The target is a DUF6894 domain-containing protein from Hyphomicrobiales.

Target sequence: MPRFHFNVHDGYSKSDHEGTELPDWKAARTEAIRLAGMLILDEAERIAREPDWHMDVADERGLILFRLDLTIVEAPVTQGWR

Starting antibody Fv, with heavy (HC) and light (LC) chains each numbered sequentially: VH: EVQLVQSGAEVKKPGSSVKVSCKASGGTSINALYSWVRQAPGQGLEWMGGILVTTGRTNYAQKFQGRVTITADESTSTAYMELSSLRSEDTAVYYCARLNVVNFGATIWGQGTLVTVSS VL: NFMLTQPHSVSESPGKTVTISCTRSSGSSESDLVYWYQQRPGSAPTTVIYRDDQRASGVPDRFSGSIDSSSNSASLTISGLKTEDEADYYCQSLHTITLIWVFGGGTKLTVL

All structures and outcomes described here are computed predictions, and none has been measured experimentally.

The first design mutates HC Thr55 to Arg. In CDR-H2, the threonine lies against target Leu39, Asp42 and Glu43 and hydrogen bonds to Asp42. Following this mutation, the target is predicted to be bound far more weakly than by the starting antibody, which remains the template, the best design so far. The mutant cannot be placed reliably on the target. Acidic neighbours might seem to suit arginine, so the original contacts do not explain the loss.

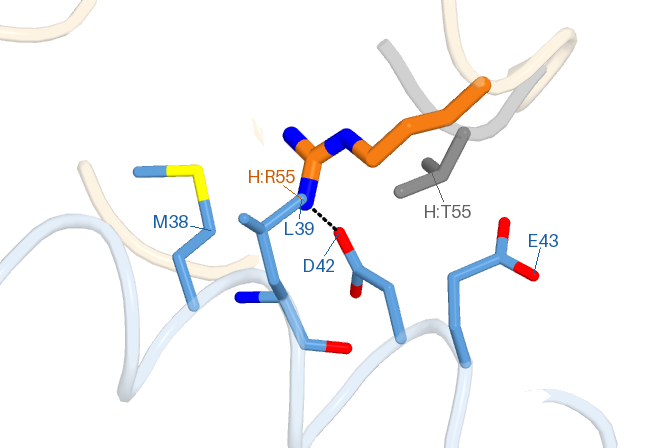
HC Thr55 to Arg beside target Leu39, Asp42 and Glu43, with the old side chain gray, the new one orange and target residues blue. Here and below, any dashes link polar atoms that lie close in one sampled model; the text follows the consensus of the predictions, so the two can differ.

In the same loop, HC Arg57 to Lys replaces a residue that rests on target Asp42 and forms a salt bridge with it. The substitution is about neutral for predicted affinity, and the template is unchanged. Lysine keeps both interactions, suggesting that either positive group can serve this carboxylate.

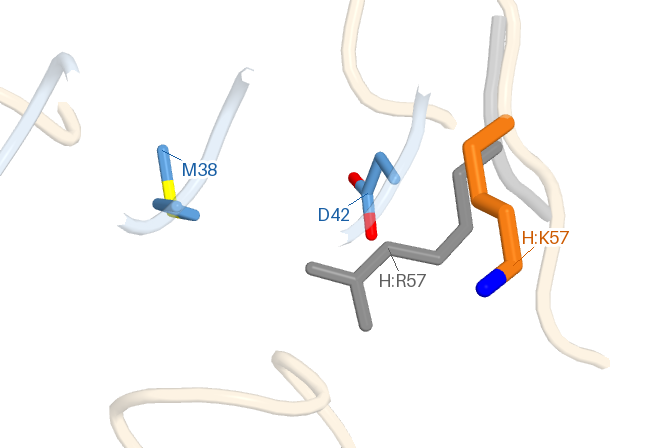
HC Arg57 to Lys, with target Met38 and Asp42.

The next design pairs HC Thr55 to Lys with HC Asn103 to His. The threonine contacts target Leu39, Asp42 and Glu43, while the asparagine, in CDR-H3, touches target Thr20. For this pair, modelled binding gets far worse, and neither mutation is kept. No dependable bound structure emerges. The two effects cannot be separated, although the earlier arginine result casts suspicion on a positive charge at HC position 55.

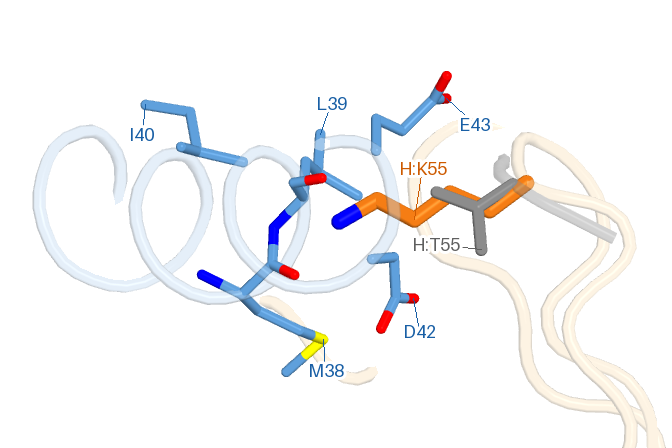
HC Thr55 to Lys, superimposed on the earlier design's pose, near target Leu39, Asp42 and Glu43.

HC Thr28 to Ser, in CDR-H1, is combined with LC Ile97 to Asp, in CDR-L3. The threonine shares a main-chain hydrogen bond with target Glu18, and the isoleucine has no persistent target contact. Introducing both is expected to raise binding, and this design becomes the template. The serine only grazes target His17 and Glu18, the aspartate finds no stable partner, and HC Ile30 gains contact with target Ser15. A shift in CDR-H1 may contribute, but neither mutation can be credited alone.

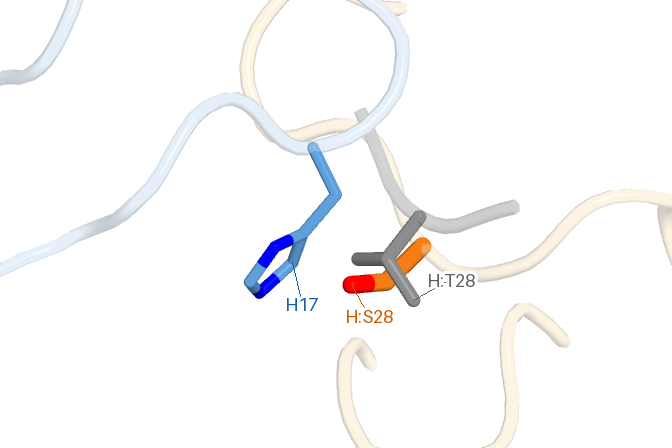
HC Thr28 to Ser, with target His17.

HC Asn100 to Arg alters a CDR-H3 residue that hydrogen bonds to target Thr20. Following this mutation, the target is predicted to be bound less well than by the template, which is retained. The arginine forms salt bridges with target Asp16 and Glu18 and bonds to the Gly19 backbone, and its loop gains further contacts. However, HC Ser29 leaves target Glu18, and HC Asn31 loses its hydrogen bonds to target Asp16 and the Phe6 backbone. In this background, the cost to CDR-H1 seems to outweigh the new charge pairing.

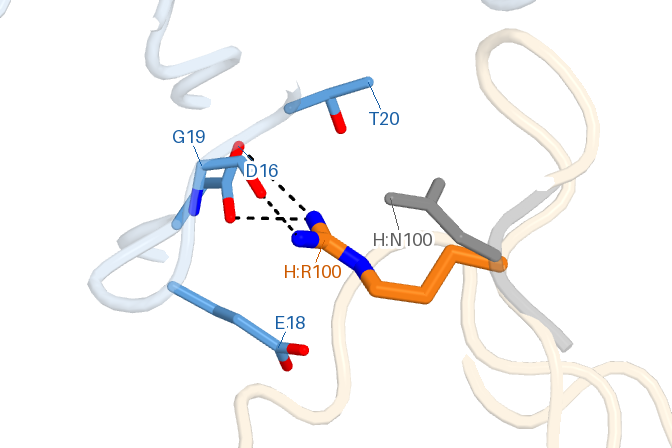
HC Asn100 to Arg, with target Asp16, Glu18, Gly19 and Thr20.

HC Asn31 to Phe replaces the CDR-H1 side chain that makes those bonds to target Phe6 and Asp16. The substitution leaves computed affinity about the same and is not adopted. The ring settles against target Phe6 and Leu35 but cannot make either hydrogen bond. Elsewhere, HC Val102 gains target Leu35 and HC Thr55 loses target Leu39. Hydrophobic packing appears roughly to repay the lost polar interactions.

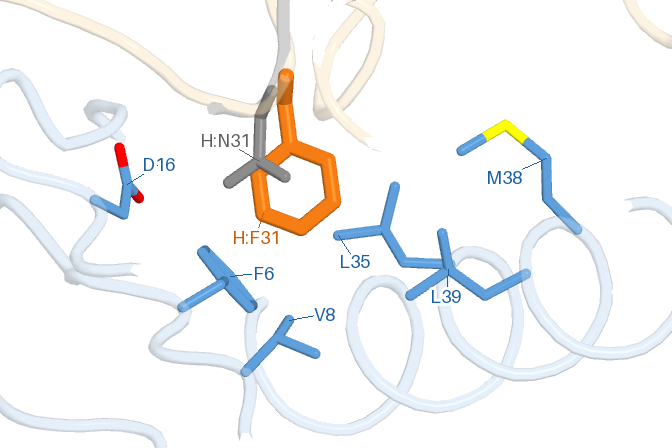
HC Asn31 to Phe, with target Phe6, Asp16 and Leu35.

Another design mutates HC Asn31 to Tyr, again replacing the partner of target Phe6 and Asp16. With tyrosine, predicted binding gets better, and the mutation enters the template. The ring contacts target Phe6, Asp16 and Leu35, and the hydrogen bond to the Phe6 backbone is preserved. The comparison with phenylalanine suggests that the hydroxyl matters, letting one residue both pack and satisfy a backbone polar group. This apparently outweighs the contacts that HC Ile30 loses with target Val8 and Ser15, and HC Thr55 with target Leu39.

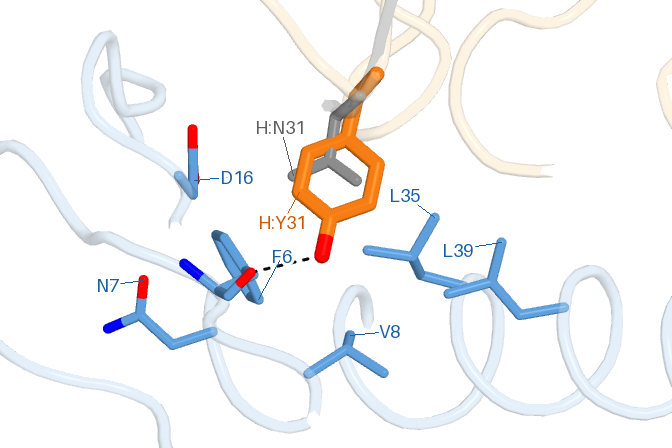
HC Asn31 to Tyr, with target Phe6, Val8, Asp16 and Leu35.

HC Arg57 to Asn puts a neutral amide in place of the salt-bridge partner of target Asp42. Introducing it is expected to lower binding, so the template keeps arginine. Asparagine still touches and hydrogen bonds to Asp42, but the salt bridge disappears, as does the bond from HC Thr55 to the same residue. Since lysine is tolerated, positive charge is probably what this position contributes.

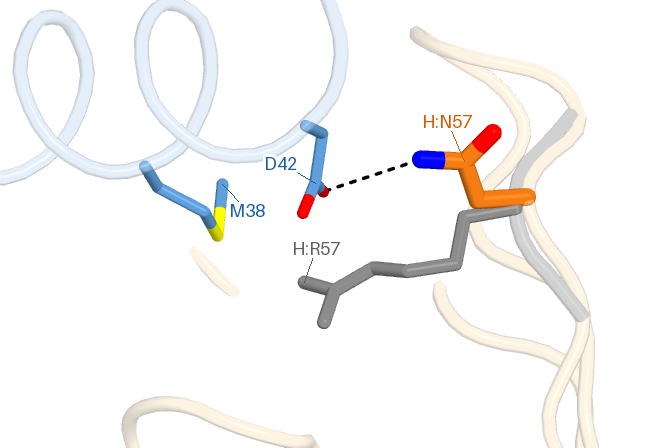
HC Arg57 to Asn, with target Met38 and Asp42.

HC Ser28 to Asn changes a CDR-H1 residue in light contact with target Glu18. Following this mutation, the target is predicted to be bound about as well as by the template, which stands. Asparagine merely brushes target His17 and Glu18, and HC Ser29 loses a hydrogen bond to Glu18. Position 28 seems too peripheral for this exchange to matter much.

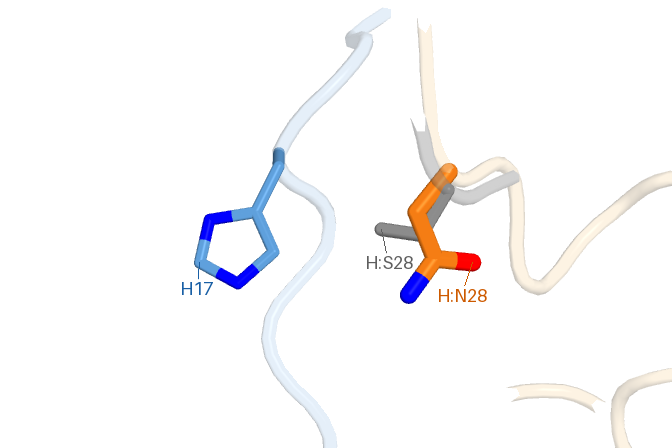
HC Ser28 to Asn, with target His17.

LC Ser31 to Asp, in CDR-L1, is made together with LC Asp97 to Ile, which restores the original CDR-L3 residue. Neither outgoing residue contacts the target consistently. The double substitution is essentially neutral for modelled affinity and is not carried forward. LC Asp31 finds no lasting partner and LC Ile97 only skims target Leu41, consistent with a minor role for both positions.

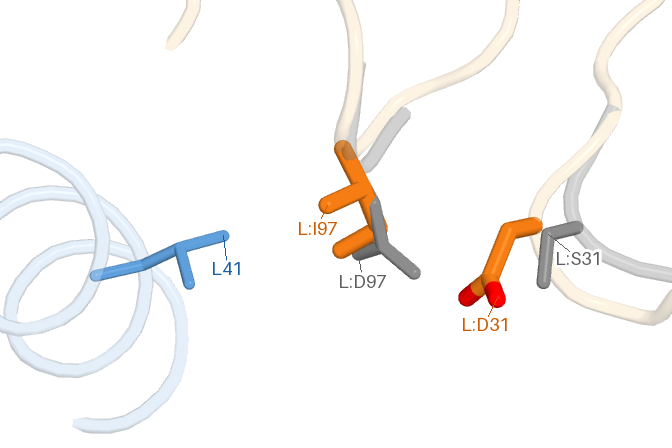
LC Asp97 to Ile and LC Ser31 to Asp, with target Leu41.

The next design combines HC Tyr31 to Arg with HC Thr54 to Ile. The tyrosine engages target Phe6, Asp16 and Leu35, while the CDR-H2 threonine touches target Leu39 and bonds through its backbone to target Lys14. For this combination, predicted binding gets far worse, and the template is unchanged. The complex is too uncertain for contacts to be assigned. Exchanging a packed ring for a charge is a plausible cause, but this design alone cannot apportion the loss.

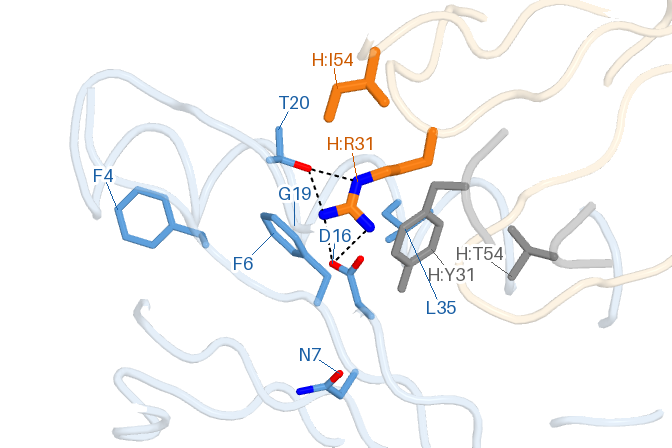
HC Tyr31 to Arg and HC Thr54 to Ile, with target Phe6, Asp16 and Leu35.

HC Thr54 to Ile is then made alone, at the same site beside target Lys14 and Leu39. Introducing it is expected to raise binding, and it joins the template. The backbone hydrogen bond is lost, but isoleucine lies against both target residues, probably because its larger nonpolar surface suits the leucine and the aliphatic stem of the lysine. This points to HC Arg31 as the source of the preceding loss.

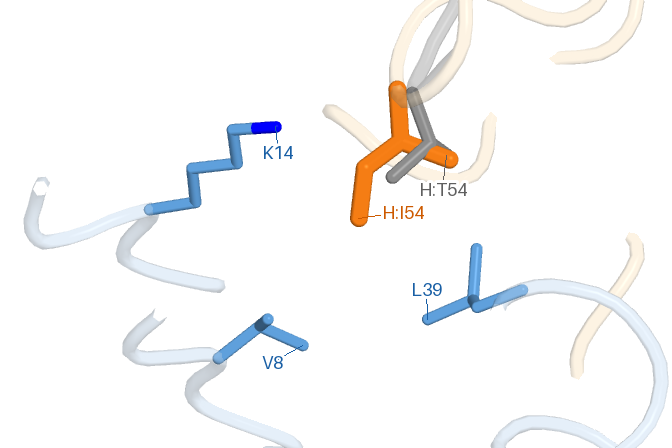
HC Thr54 to Ile, with target Val8, Lys14 and Leu39.

HC Asn103 to Leu changes a CDR-H3 residue resting on target Thr20. Following this mutation, the target is predicted to be bound about as well as before, and the template keeps asparagine. Leucine reaches target Leu22 as well as Thr20, and its backbone bonds to target Glu31. Meanwhile, HC Asn100 switches its hydrogen bond from target Thr20 to Glu18, and HC Val102 gains contact with target Glu31 but loses its backbone bond to Arg34. The gains and losses appear to cancel.

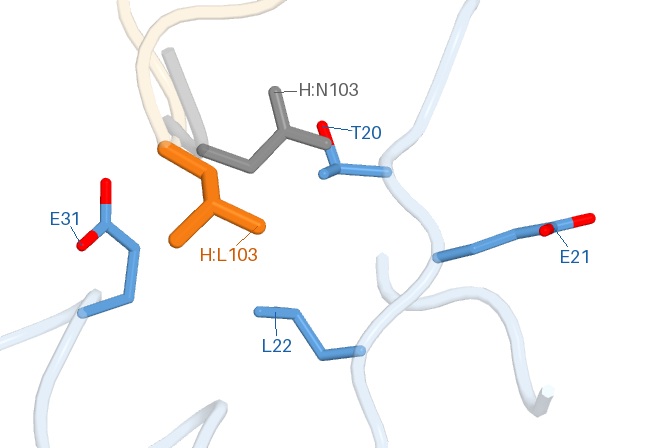
HC Asn103 to Leu, with target Thr20, Leu22 and Glu31.

HC Ile30 to Asn replaces a CDR-H1 side chain lying against target Lys14 and Asp16. The substitution reduces predicted affinity and is discarded. Asparagine trades that packing for a hydrogen bond to the target Ser15 backbone, while HC Val101, Val102 and Phe104 all lose interactions with target Arg34. The isoleucine may therefore help hold the antibody in an orientation that also seats CDR-H3.

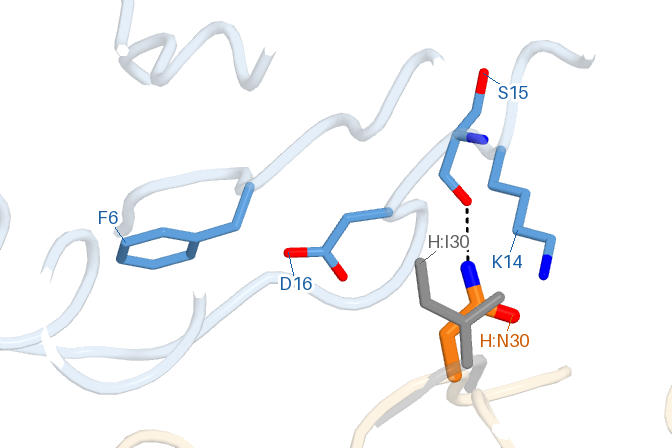
HC Ile30 to Asn, with target Lys14, Ser15 and Asp16.

LC Ser31 to Asn revisits a CDR-L1 position with no regular target contact. Here computed binding stays about where it was, and the template is retained. Asparagine also lacks a steady partner, which probably explains why the exchange matters little.

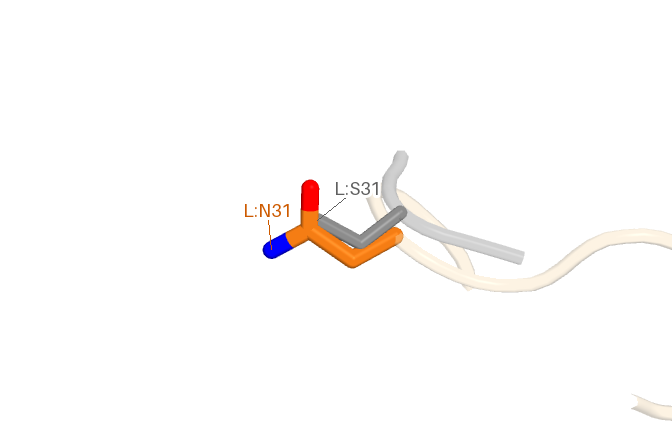
LC Ser31 to Asn, with no target residue near enough to be drawn.

HC Thr55 to Tyr replaces a residue that now touches target Asp42 and Glu43 and hydrogen bonds to Asp42. Introducing it is expected to leave binding about intact, and the template keeps threonine. Tyrosine gives up Asp42 but bonds to target Asp10 and Trp53 and lies against Lys14, Leu39 and Glu43. HC Ile54 gains target Val8, while HC Val102 loses target Leu35. Because a large ring fits, bulk alone is unlikely to explain the arginine and lysine results. Their charge may be poorly accommodated near target Lys14 and Leu39.

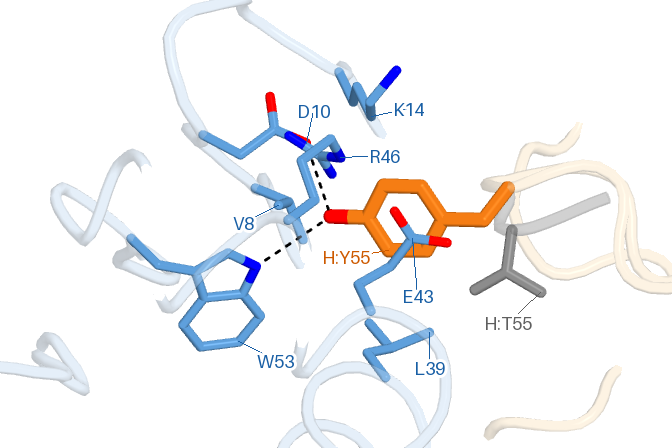
HC Thr55 to Tyr, with target Asp10, Lys14, Leu39, Glu43 and Trp53.

HC Asn100 to Arg is made again, now in a template containing HC Tyr31 and Ile54, where the asparagine still bonds to target Thr20. Following this mutation, the target is predicted to be bound better than by the template, and the arginine is kept. It forms a salt bridge with target Asp16, rests on Glu18, and hydrogen bonds to Thr20 and the Gly19 backbone. HC Asn103 moves from target Thr20 to Leu22 and Glu31, and HC Ile30 regains target Ser15, although HC Ser29 and Val102 lose hydrogen bonds. Whereas HC Asn31 loses its bonds alongside this arginine, Tyr31 holds its contacts. That may explain the reversal, though a contribution from HC Ile54 cannot be excluded.

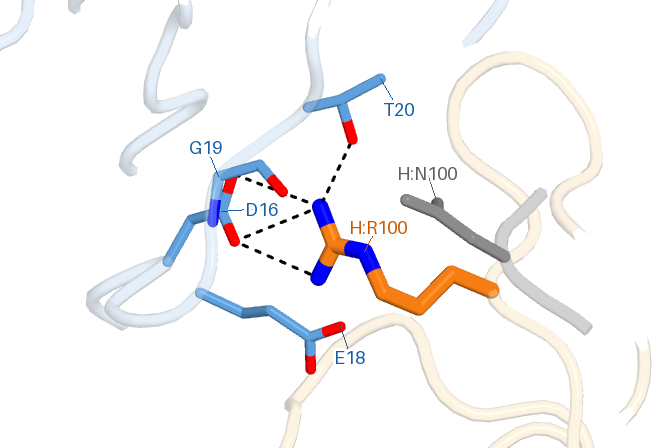
HC Asn100 to Arg, shown among target Asp16, Glu18, Gly19 and Thr20.

This design is the best overall, with a confidently modelled interface and far better predicted binding than the starting antibody. It carries HC Thr28 to Ser, HC Asn31 to Tyr, HC Thr54 to Ile, HC Asn100 to Arg and LC Ile97 to Asp.

Final sequence: VH: EVQLVQSGAEVKKPGSSVKVSCKASGGSSIYALYSWVRQAPGQGLEWMGGILVITGRTNYAQKFQGRVTITADESTSTAYMELSSLRSEDTAVYYCARLRVVNFGATIWGQGTLVTVSS VL: NFMLTQPHSVSESPGKTVTISCTRSSGSSESDLVYWYQQRPGSAPTTVIYRDDQRASGVPDRFSGSIDSSSNSASLTISGLKTEDEADYYCQSLHTDTLIWVFGGGTKLTVL

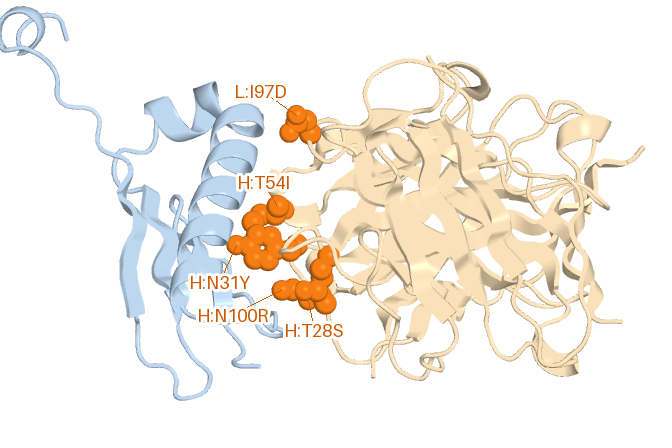
The whole final complex, with the target pale blue, the antibody pale orange and side chains that differ from the start as orange spheres.

Against this target, the predictions favor an interface carried by the three HC loops. In CDR-H1, they favor nonpolar packing from HC Ile30 and a tyrosine at HC 31, which covers target Phe6 and Leu35 while bonding to the backbone. In CDR-H2, they favor a hydrophobic residue at HC 54 against target Lys14 and Leu39, an uncharged hydroxyl-bearing residue at HC 55, and a positive charge at HC 57 for target Asp42. In CDR-H3, HC Arg98 and Arg100 pair with target Glu18 and Asp16, while HC Val101, Val102 and Phe104 lie along the target helix bearing Arg34, Leu35 and Met38. Arginine at HC 100 is favored only in the background containing HC Tyr31 and Ile54.

HC 28, HC 103 and the tested LC positions appear to allow some variation. The predictions argue against a positive charge at HC 55 and probably HC 31, a small polar residue at HC 30, and removal of the charge at HC 57. More generally, they favor new contacts in one loop when the main contacts of the neighbouring loops survive.